Designing a minibinder against a Propionibacteriaceae toxin

The starting design is a 65-residue minibinder: QEDYEIYEENGVEIVELGPKAERFMRRFFRSAGVTDFSPRAPIKRVSTEEYLKQNNGVYEEYVKN

Its target is a Propionibacteriaceae toxin, or possibly one domain of it: MAIEFTESAGKHGFALTDALRAMSDPEIYVPRFDAARVQGRPDTAAWIGRSRSGTRIEVFGFLVPPRTVVVFHCMEARPKALRRIEEQS

Structure prediction before any mutation:
Amino acid sequence: MAIEFTESAGKHGFALTDALRAMSDPEIYVPRFDAARVQGRPDTAAWIGRSRSGTRIEVFGFLVPPRTVVVFHCMEARPKALRRIEEQS
Amino acid sequence: QEDYEIYEENGVEIVELGPKAERFMRRFFRSAGVTDFSPRAPIKRVSTEEYLKQNNGVYEEYVKN
Repeated sequence: MAIEFTESAGKHGFALTDALRAMSDPEIYVPRFDAARVQGRPDTAAWIGRSRSGTRIEVFGFLVPPRTVVVFHCMEARPKALRRIEEQS
Repeated sequence: QEDYEIYEENGVEIVELGPKAERFMRRFFRSAGVTDFSPRAPIKRVSTEEYLKQNNGVYEEYVKN
């Protein structure tokens, strides 16, 4: 596999290693947090977990075939994201 | 102690997942139909715009905020 971390995922003061920590031991994992708008493109997944410092964070990413995961969002978990997850469960 | 290690090999950042991290990451790949999985992977920092053009309204909502 490969892991790619976008510039936007880093803009809120969390590093790749914070995202990895949350994705490796998530409190909540939603494989289809947002459905792809174009048929054949991957759905967006969400992870709620802990950063290395213990902060609860939200991490969004998707799979780019054949074996790349792209993390494009990582920041302190917001009520907006948590509500969206609740609505989909 | 983290359930993964990160190191550099030939100028490329590498992550090596431990057993717990591997199980969760395999679950993610399996949900998208990918079963050929390795717990050792290169890491890259990449252009946001390039990936945003390929996908989808969720990150527009969250990335712009």

The binder's third strand pairs backbone to backbone with target Ile3, Phe5 and Glu7. Its first helix sets Phe28 and Phe29 against a hydrophobic patch around target Leu63 and Val69, while its second and third helices cover target Phe33, Phe60, Phe62 and Phe72.

All structures and binding outcomes here come from computation rather than experiment. Each candidate is made from, and compared with, the best design so far, called the parent. Residues belong to the binder unless marked as the target's.

1. Q: What does E2Y+V15Y do?
A: Predicted binding is far weaker. In the parent, loop residue Glu2 forms a salt bridge with target Arg21, and Val15 in the second strand grazes target Ile3 and Leu20. The candidate cannot be placed reliably, so lost charge pairing and crowding are only possible explanations.

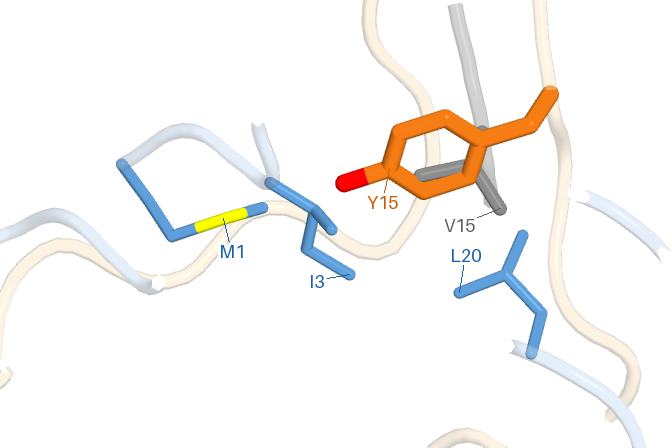
V15Y is shown with the old side chain gray, the new one orange, and target Met1, Ile3 and Leu20 blue. Each close-up shows one of several predicted models, with close polar atoms joined by dashes; the description keeps to bonds found in a majority of the models.

2. Q: How does A41E, in the third strand, fare?
A: It is predicted to be tolerated, and the parent stays. Alanine rests against target Met1, whereas glutamate finds no lasting partner. The binder shifts, and new backbone bonds from Glu13 and Val15 may offset the loss of Lys20's salt bridge to target Asp25.

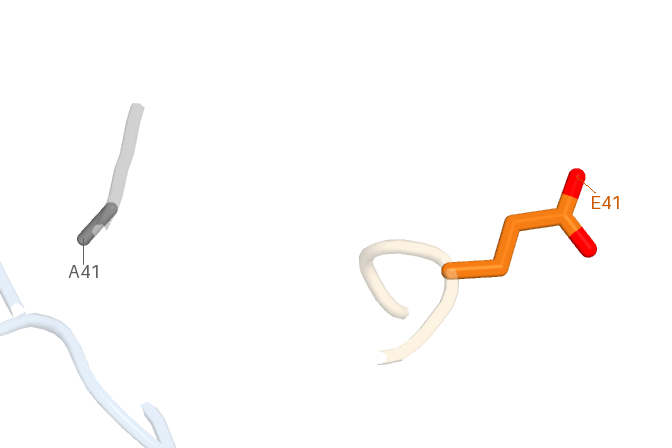
A41E is shown with the binders superimposed and no target residue near enough to draw.

3. Q: What follows from V15E+R27H?
A: Predicted affinity falls, and no dependable pose emerges. Arg27, in the first helix, has no stable target contact in the parent. A charge at position 15 may suit the nearby hydrophobic target Ile3 and Leu20 poorly, but neither swap is tested alone.

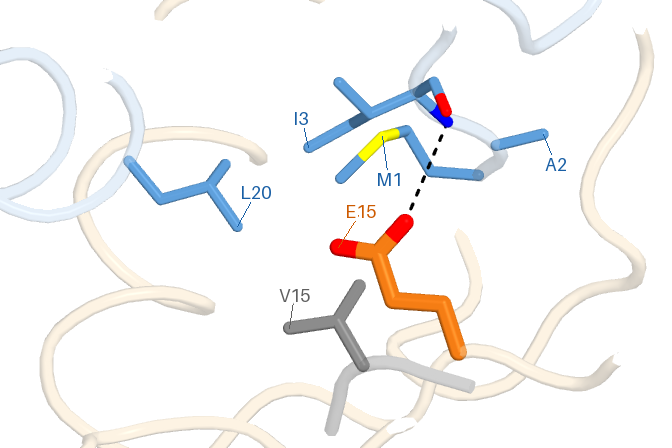
V15E is shown near target Met1, Ala2, Ile3 and Leu20.

4. Q: What happens with F28M+A41F?
A: Predicted binding is about level, so neither swap is kept. Phe28 reaches target Tyr29, Ala45, Trp47, Leu63 and Val69, of which methionine retains only the tyrosine. Phe41 extends its position's reach from target Met1 to Ala2 and Ile3, so a gain may balance a loss.

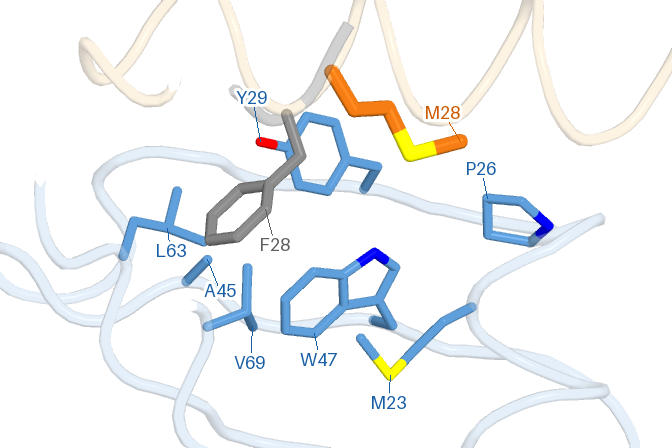
F28M is shown among target Tyr29, Ala45, Trp47, Leu63 and Val69.

5. Q: How does E2Q+P42K compare?
A: The modelled interaction gets weaker. Neutral Gln2 loses the salt bridge to target Arg21. In the third strand, Lys42 keeps the backbone bond to target Ile3 and adds one to target Met1, but gives up proline's packing against target Ala2. Either loss could matter.

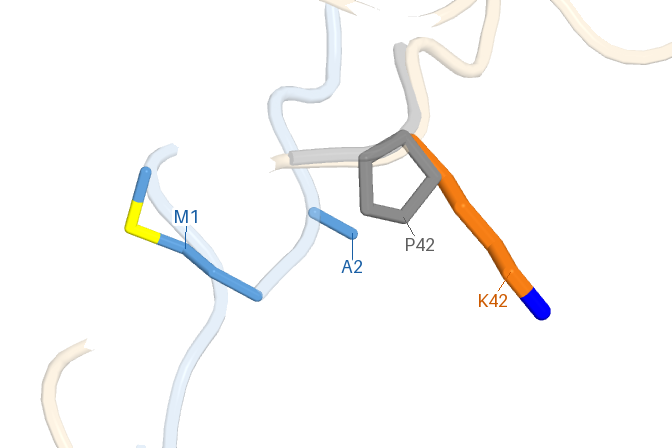
P42K is shown beside target Met1 and Ala2.

6. Q: What does F24L do in the first helix?
A: Predicted affinity hardly moves, and the parent stays. Phenylalanine lies against target Ser24, Asp25 and Pro26, while leucine only brushes the serine. The binder shifts and gains backbone pairing through Glu13 and Val15, which may compensate.

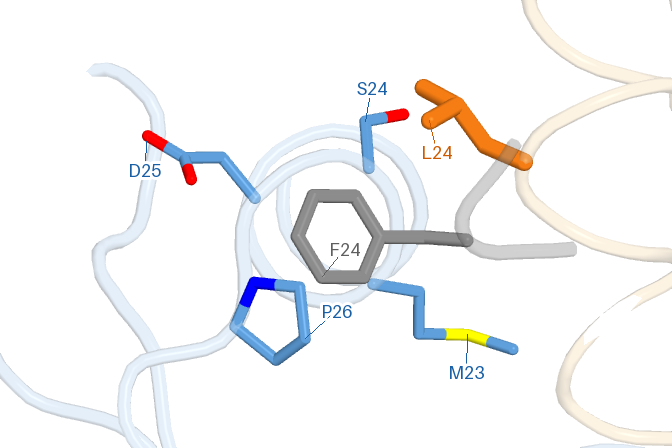
F24L is shown with target Met23, Ser24, Asp25 and Pro26.

7. Q: What comes of F37Y+N55M?
A: Predicted binding is stronger, and this candidate becomes the parent. In the second helix, Asn55 only skims the target, whereas Met55 packs against target Phe72. The loop swap to Tyr37 loosens contact with target Met1. Flexible, nonpolar methionine suits an aromatic neighbour and plausibly helps, though the swaps are not separated.

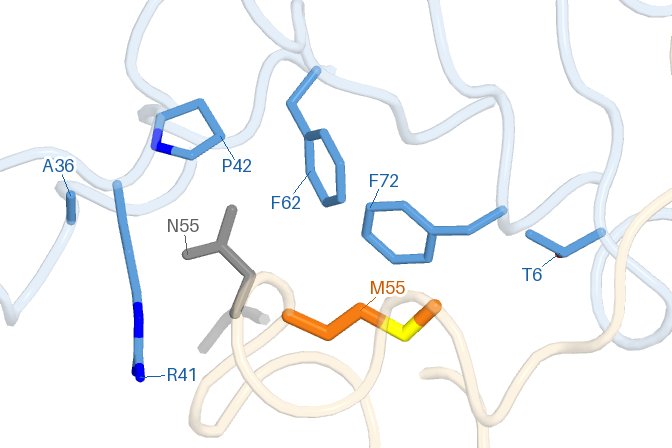
N55M is shown with target Arg41, Pro42, Phe62 and Phe72.

8. Q: How does G57Y, in the third helix, fare?
A: The modelled interaction is much the same, and the swap is dropped. Glycine grazes target Arg37, while tyrosine leans on target Arg84. The binder also shifts, parting Lys20 from target Asp25 and Phe28 from target Val69, which may cancel any benefit.

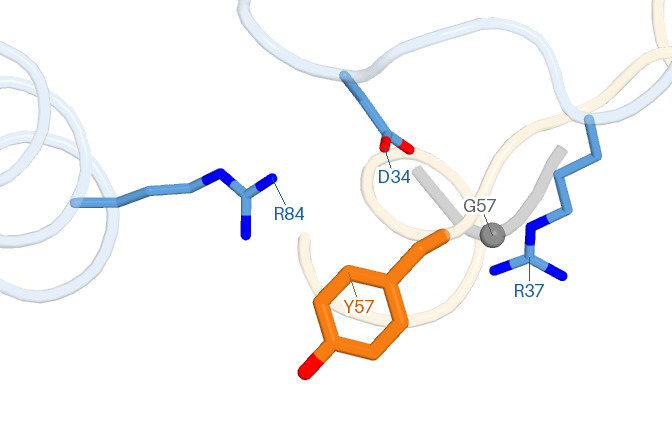
G57Y is shown near target Asp34, Arg37 and Arg84.

9. Q: What about Y62W, in the same helix?
A: It is predicted to be tolerated, and the parent is unchanged. Both rings lie against target Phe33, Phe60, Lys80, Ala81 and Arg84. This site appears to have room for a larger aromatic side chain without rewarding it.

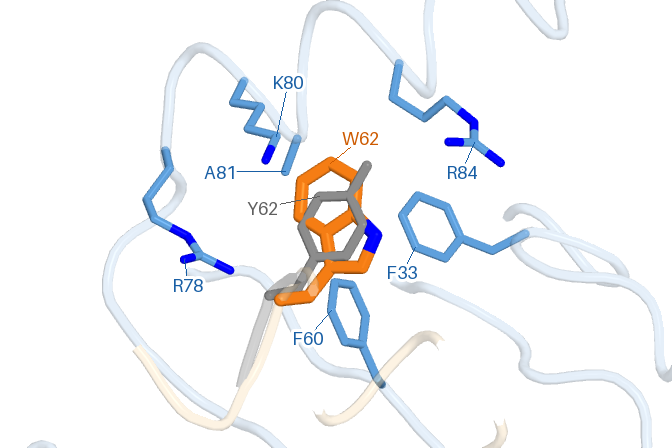
Y62W is shown among target Phe33, Phe60, Lys80, Ala81 and Arg84.

10. Q: What does F24M+I43V do?
A: The pair is predicted to impair binding. In this parent Phe24 meets target Met23, Ser24 and Trp47, but Met24 only skims the first two. In the third strand, the shorter Val43 trades target Leu16 for target Ala2 as the binder shifts. Reduced hydrophobic packing, also seen at Phe28, may be responsible.

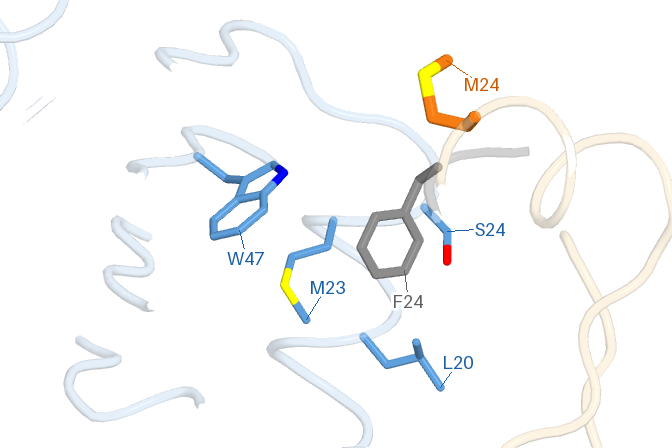
F24M is shown with target Leu20, Met23, Ser24 and Trp47.

11. Q: What is the effect of T48E, in the second helix?
A: Predicted affinity falls. Threonine hydrogen-bonds to the side chains of target Glu7 and Ser8. Glutamate bonds to their backbone but brings its negative charge close to target Glu7, so repulsion is a likely cause.

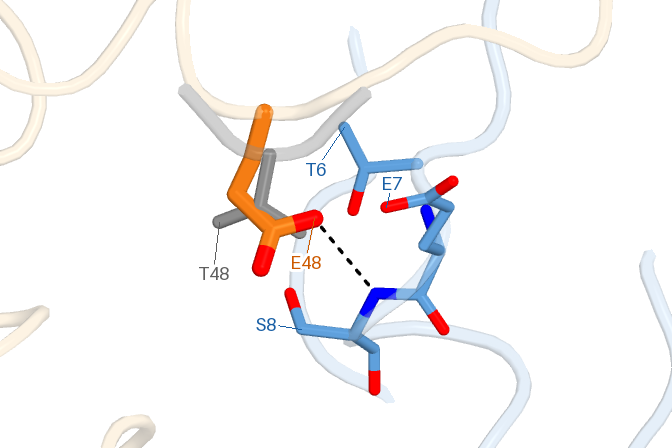
T48E is shown beside target Thr6, Glu7 and Ser8.

12. Q: How does M55N+K64L compare?
A: Predicted binding is far weaker, with no trustworthy pose. In the parent, Met55 touches target Phe72, and the backbone of loop residue Lys64 bonds to target Lys11. The starting design has a defined pose with Asn55, so losing methionine may not be the whole explanation.

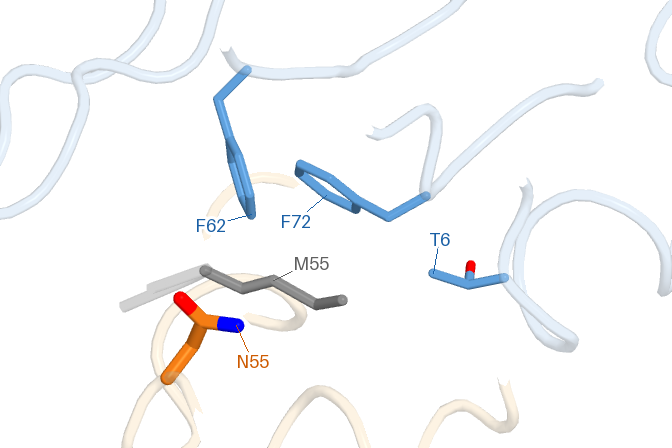
M55N is shown with the designs superimposed, near target Thr6, Phe62 and Phe72.

13. Q: What happens with F24A?
A: Predicted affinity rises sharply, making this the new parent. Alanine keeps contact with target Ser24 but gives up target Met23 and Trp47. Elsewhere, Ser31 gains a hydrogen bond to target Tyr29, and Tyr37 settles against target Met1. A very small side chain may let the first helix seat better than phenylalanine, leucine or methionine allows, though the contacts alone do not explain so large a gain.

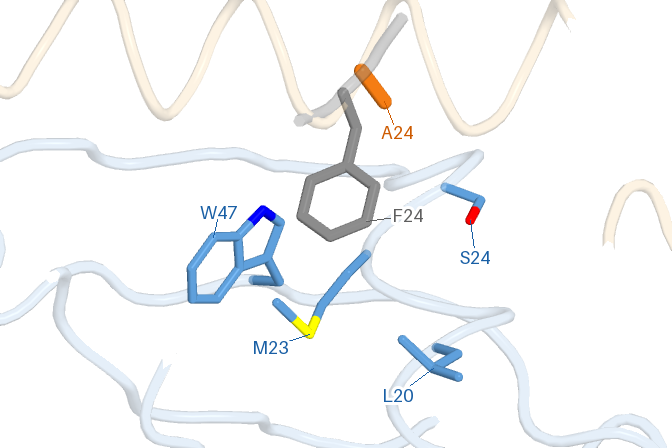
F24A is shown with target Leu20, Met23, Ser24 and Trp47.

14. Q: What follows from A32Q+Y62F?
A: The modelled interaction gets much weaker. Phe62 keeps tyrosine's contacts. Gln32, in the first helix, still touches target Leu63 and adds a hydrogen bond to the backbone of target Pro31. However, the binder shifts and Asp36 loses its salt bridge to target Arg67, perhaps because glutamine needs more room.

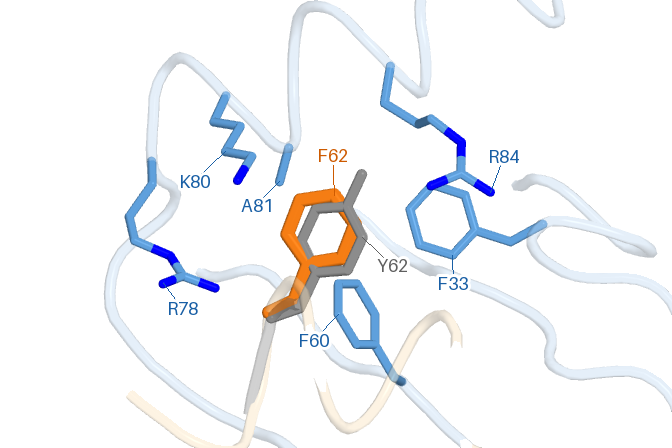
Y62F is shown among target Phe33, Phe60, Lys80, Ala81 and Arg84.

15. Q: How does K20R+A32Q, both in the first helix, fare?
A: Predicted affinity falls steeply. Although still positive, Arg20 does not keep lysine's salt bridge to target Asp25. Gln32 again bonds to target Pro31. Its presence in both this candidate and the previous one casts suspicion on it without isolating it.

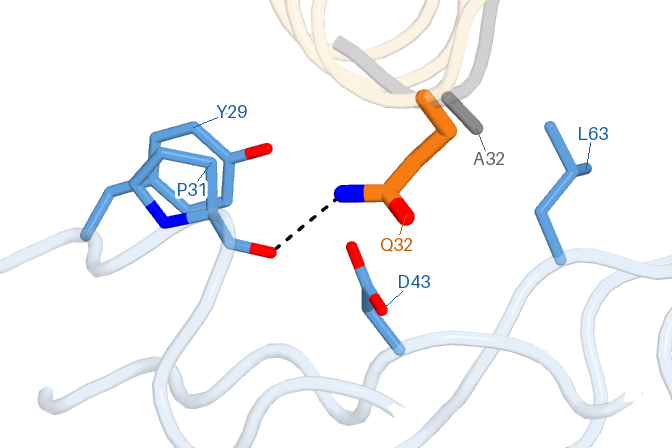
A32Q is shown near target Tyr29, Pro31, Asp43 and Leu63.

16. Q: What does K20N+V58H do?
A: It is predicted to be severely damaging. Neutral Asn20 loses the salt bridge to target Asp25. In the third helix, His58 gains a hydrogen bond to target Arg37 but abandons valine's packing against target Phe60 and Phe72. The new polar contact apparently cannot make up for these losses.

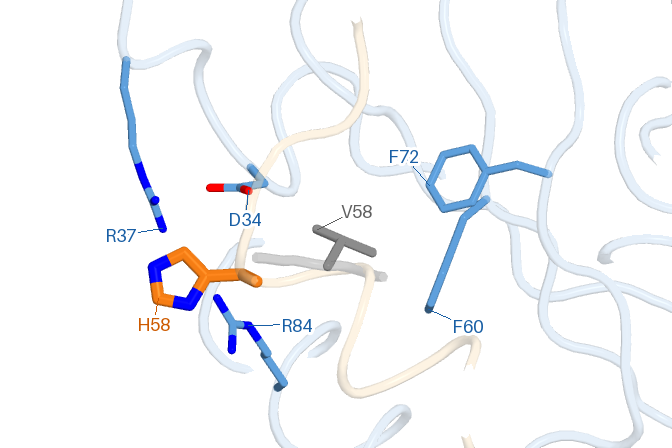
V58H is shown with target Asp34, Arg37, Phe60 and Phe72.

17. Q: What comes of E2A+V63I?
A: Predicted binding is weaker. Ile63, in the third helix, keeps valine's contacts with target Lys11, Phe72 and His73, while Ala2 cannot pair with target Arg21. The missing salt bridge is a plausible cause, although Tyr62 also loses contact with target Arg84.

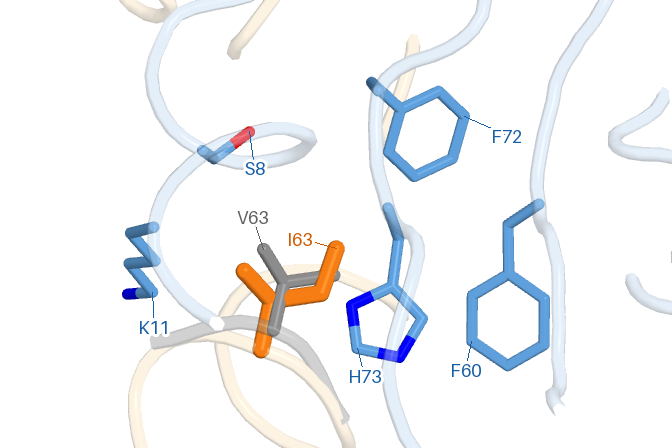
V63I is shown near target Lys11, Phe60, Phe72 and His73.

The best design overall carries F24A+F37Y+N55M, with a confidently modelled interface and far stronger predicted binding than the start: QEDYEIYEENGVEIVELGPKAERAMRRFFRSAGVTDYSPRAPIKRVSTEEYLKQMNGVYEEYVKN

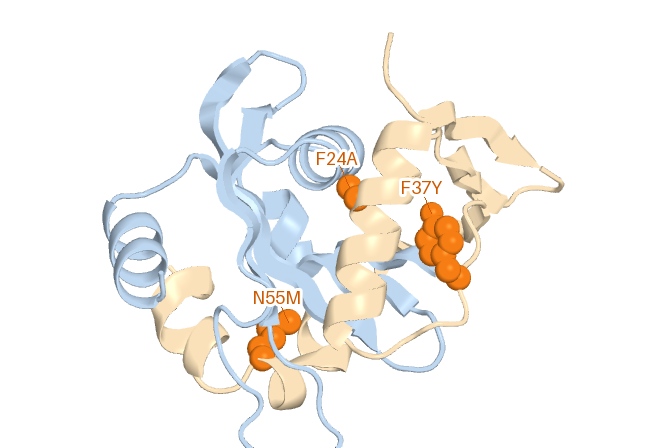
The final complex is shown with the target pale blue, the binder pale orange, and side chains that differ from the start as orange spheres.

Against this target, the predictions favor a paired strand supported by hydrophobic packing. Pro42, Lys44 and Val46 supply the backbone pairing. Phe28 and Phe29 cover the patch around target Leu63, while Tyr51, Met55, Val58, Tyr62 and Val63 cover the target's cluster of phenylalanines. Position 62 accepts tyrosine or tryptophan, and nonpolar side chains appear to suit 55 and 58. Several of these positions are never varied, so their roles rest on the modelled structure alone.

The clearest preferences, from single swaps, are for small alanine at 24 and for neutral, hydrogen-bonding threonine over glutamate at 48. Paired swaps suggest, less firmly, keeping Glu2 opposite target Arg21, Lys20 opposite target Asp25, valine at 15 and alanine at 32. The predictions favor avoiding bulk at 24 and probably 32, negative charge beside target Glu7, and swaps that add a contact at the cost of existing salt bridges or hydrophobic packing.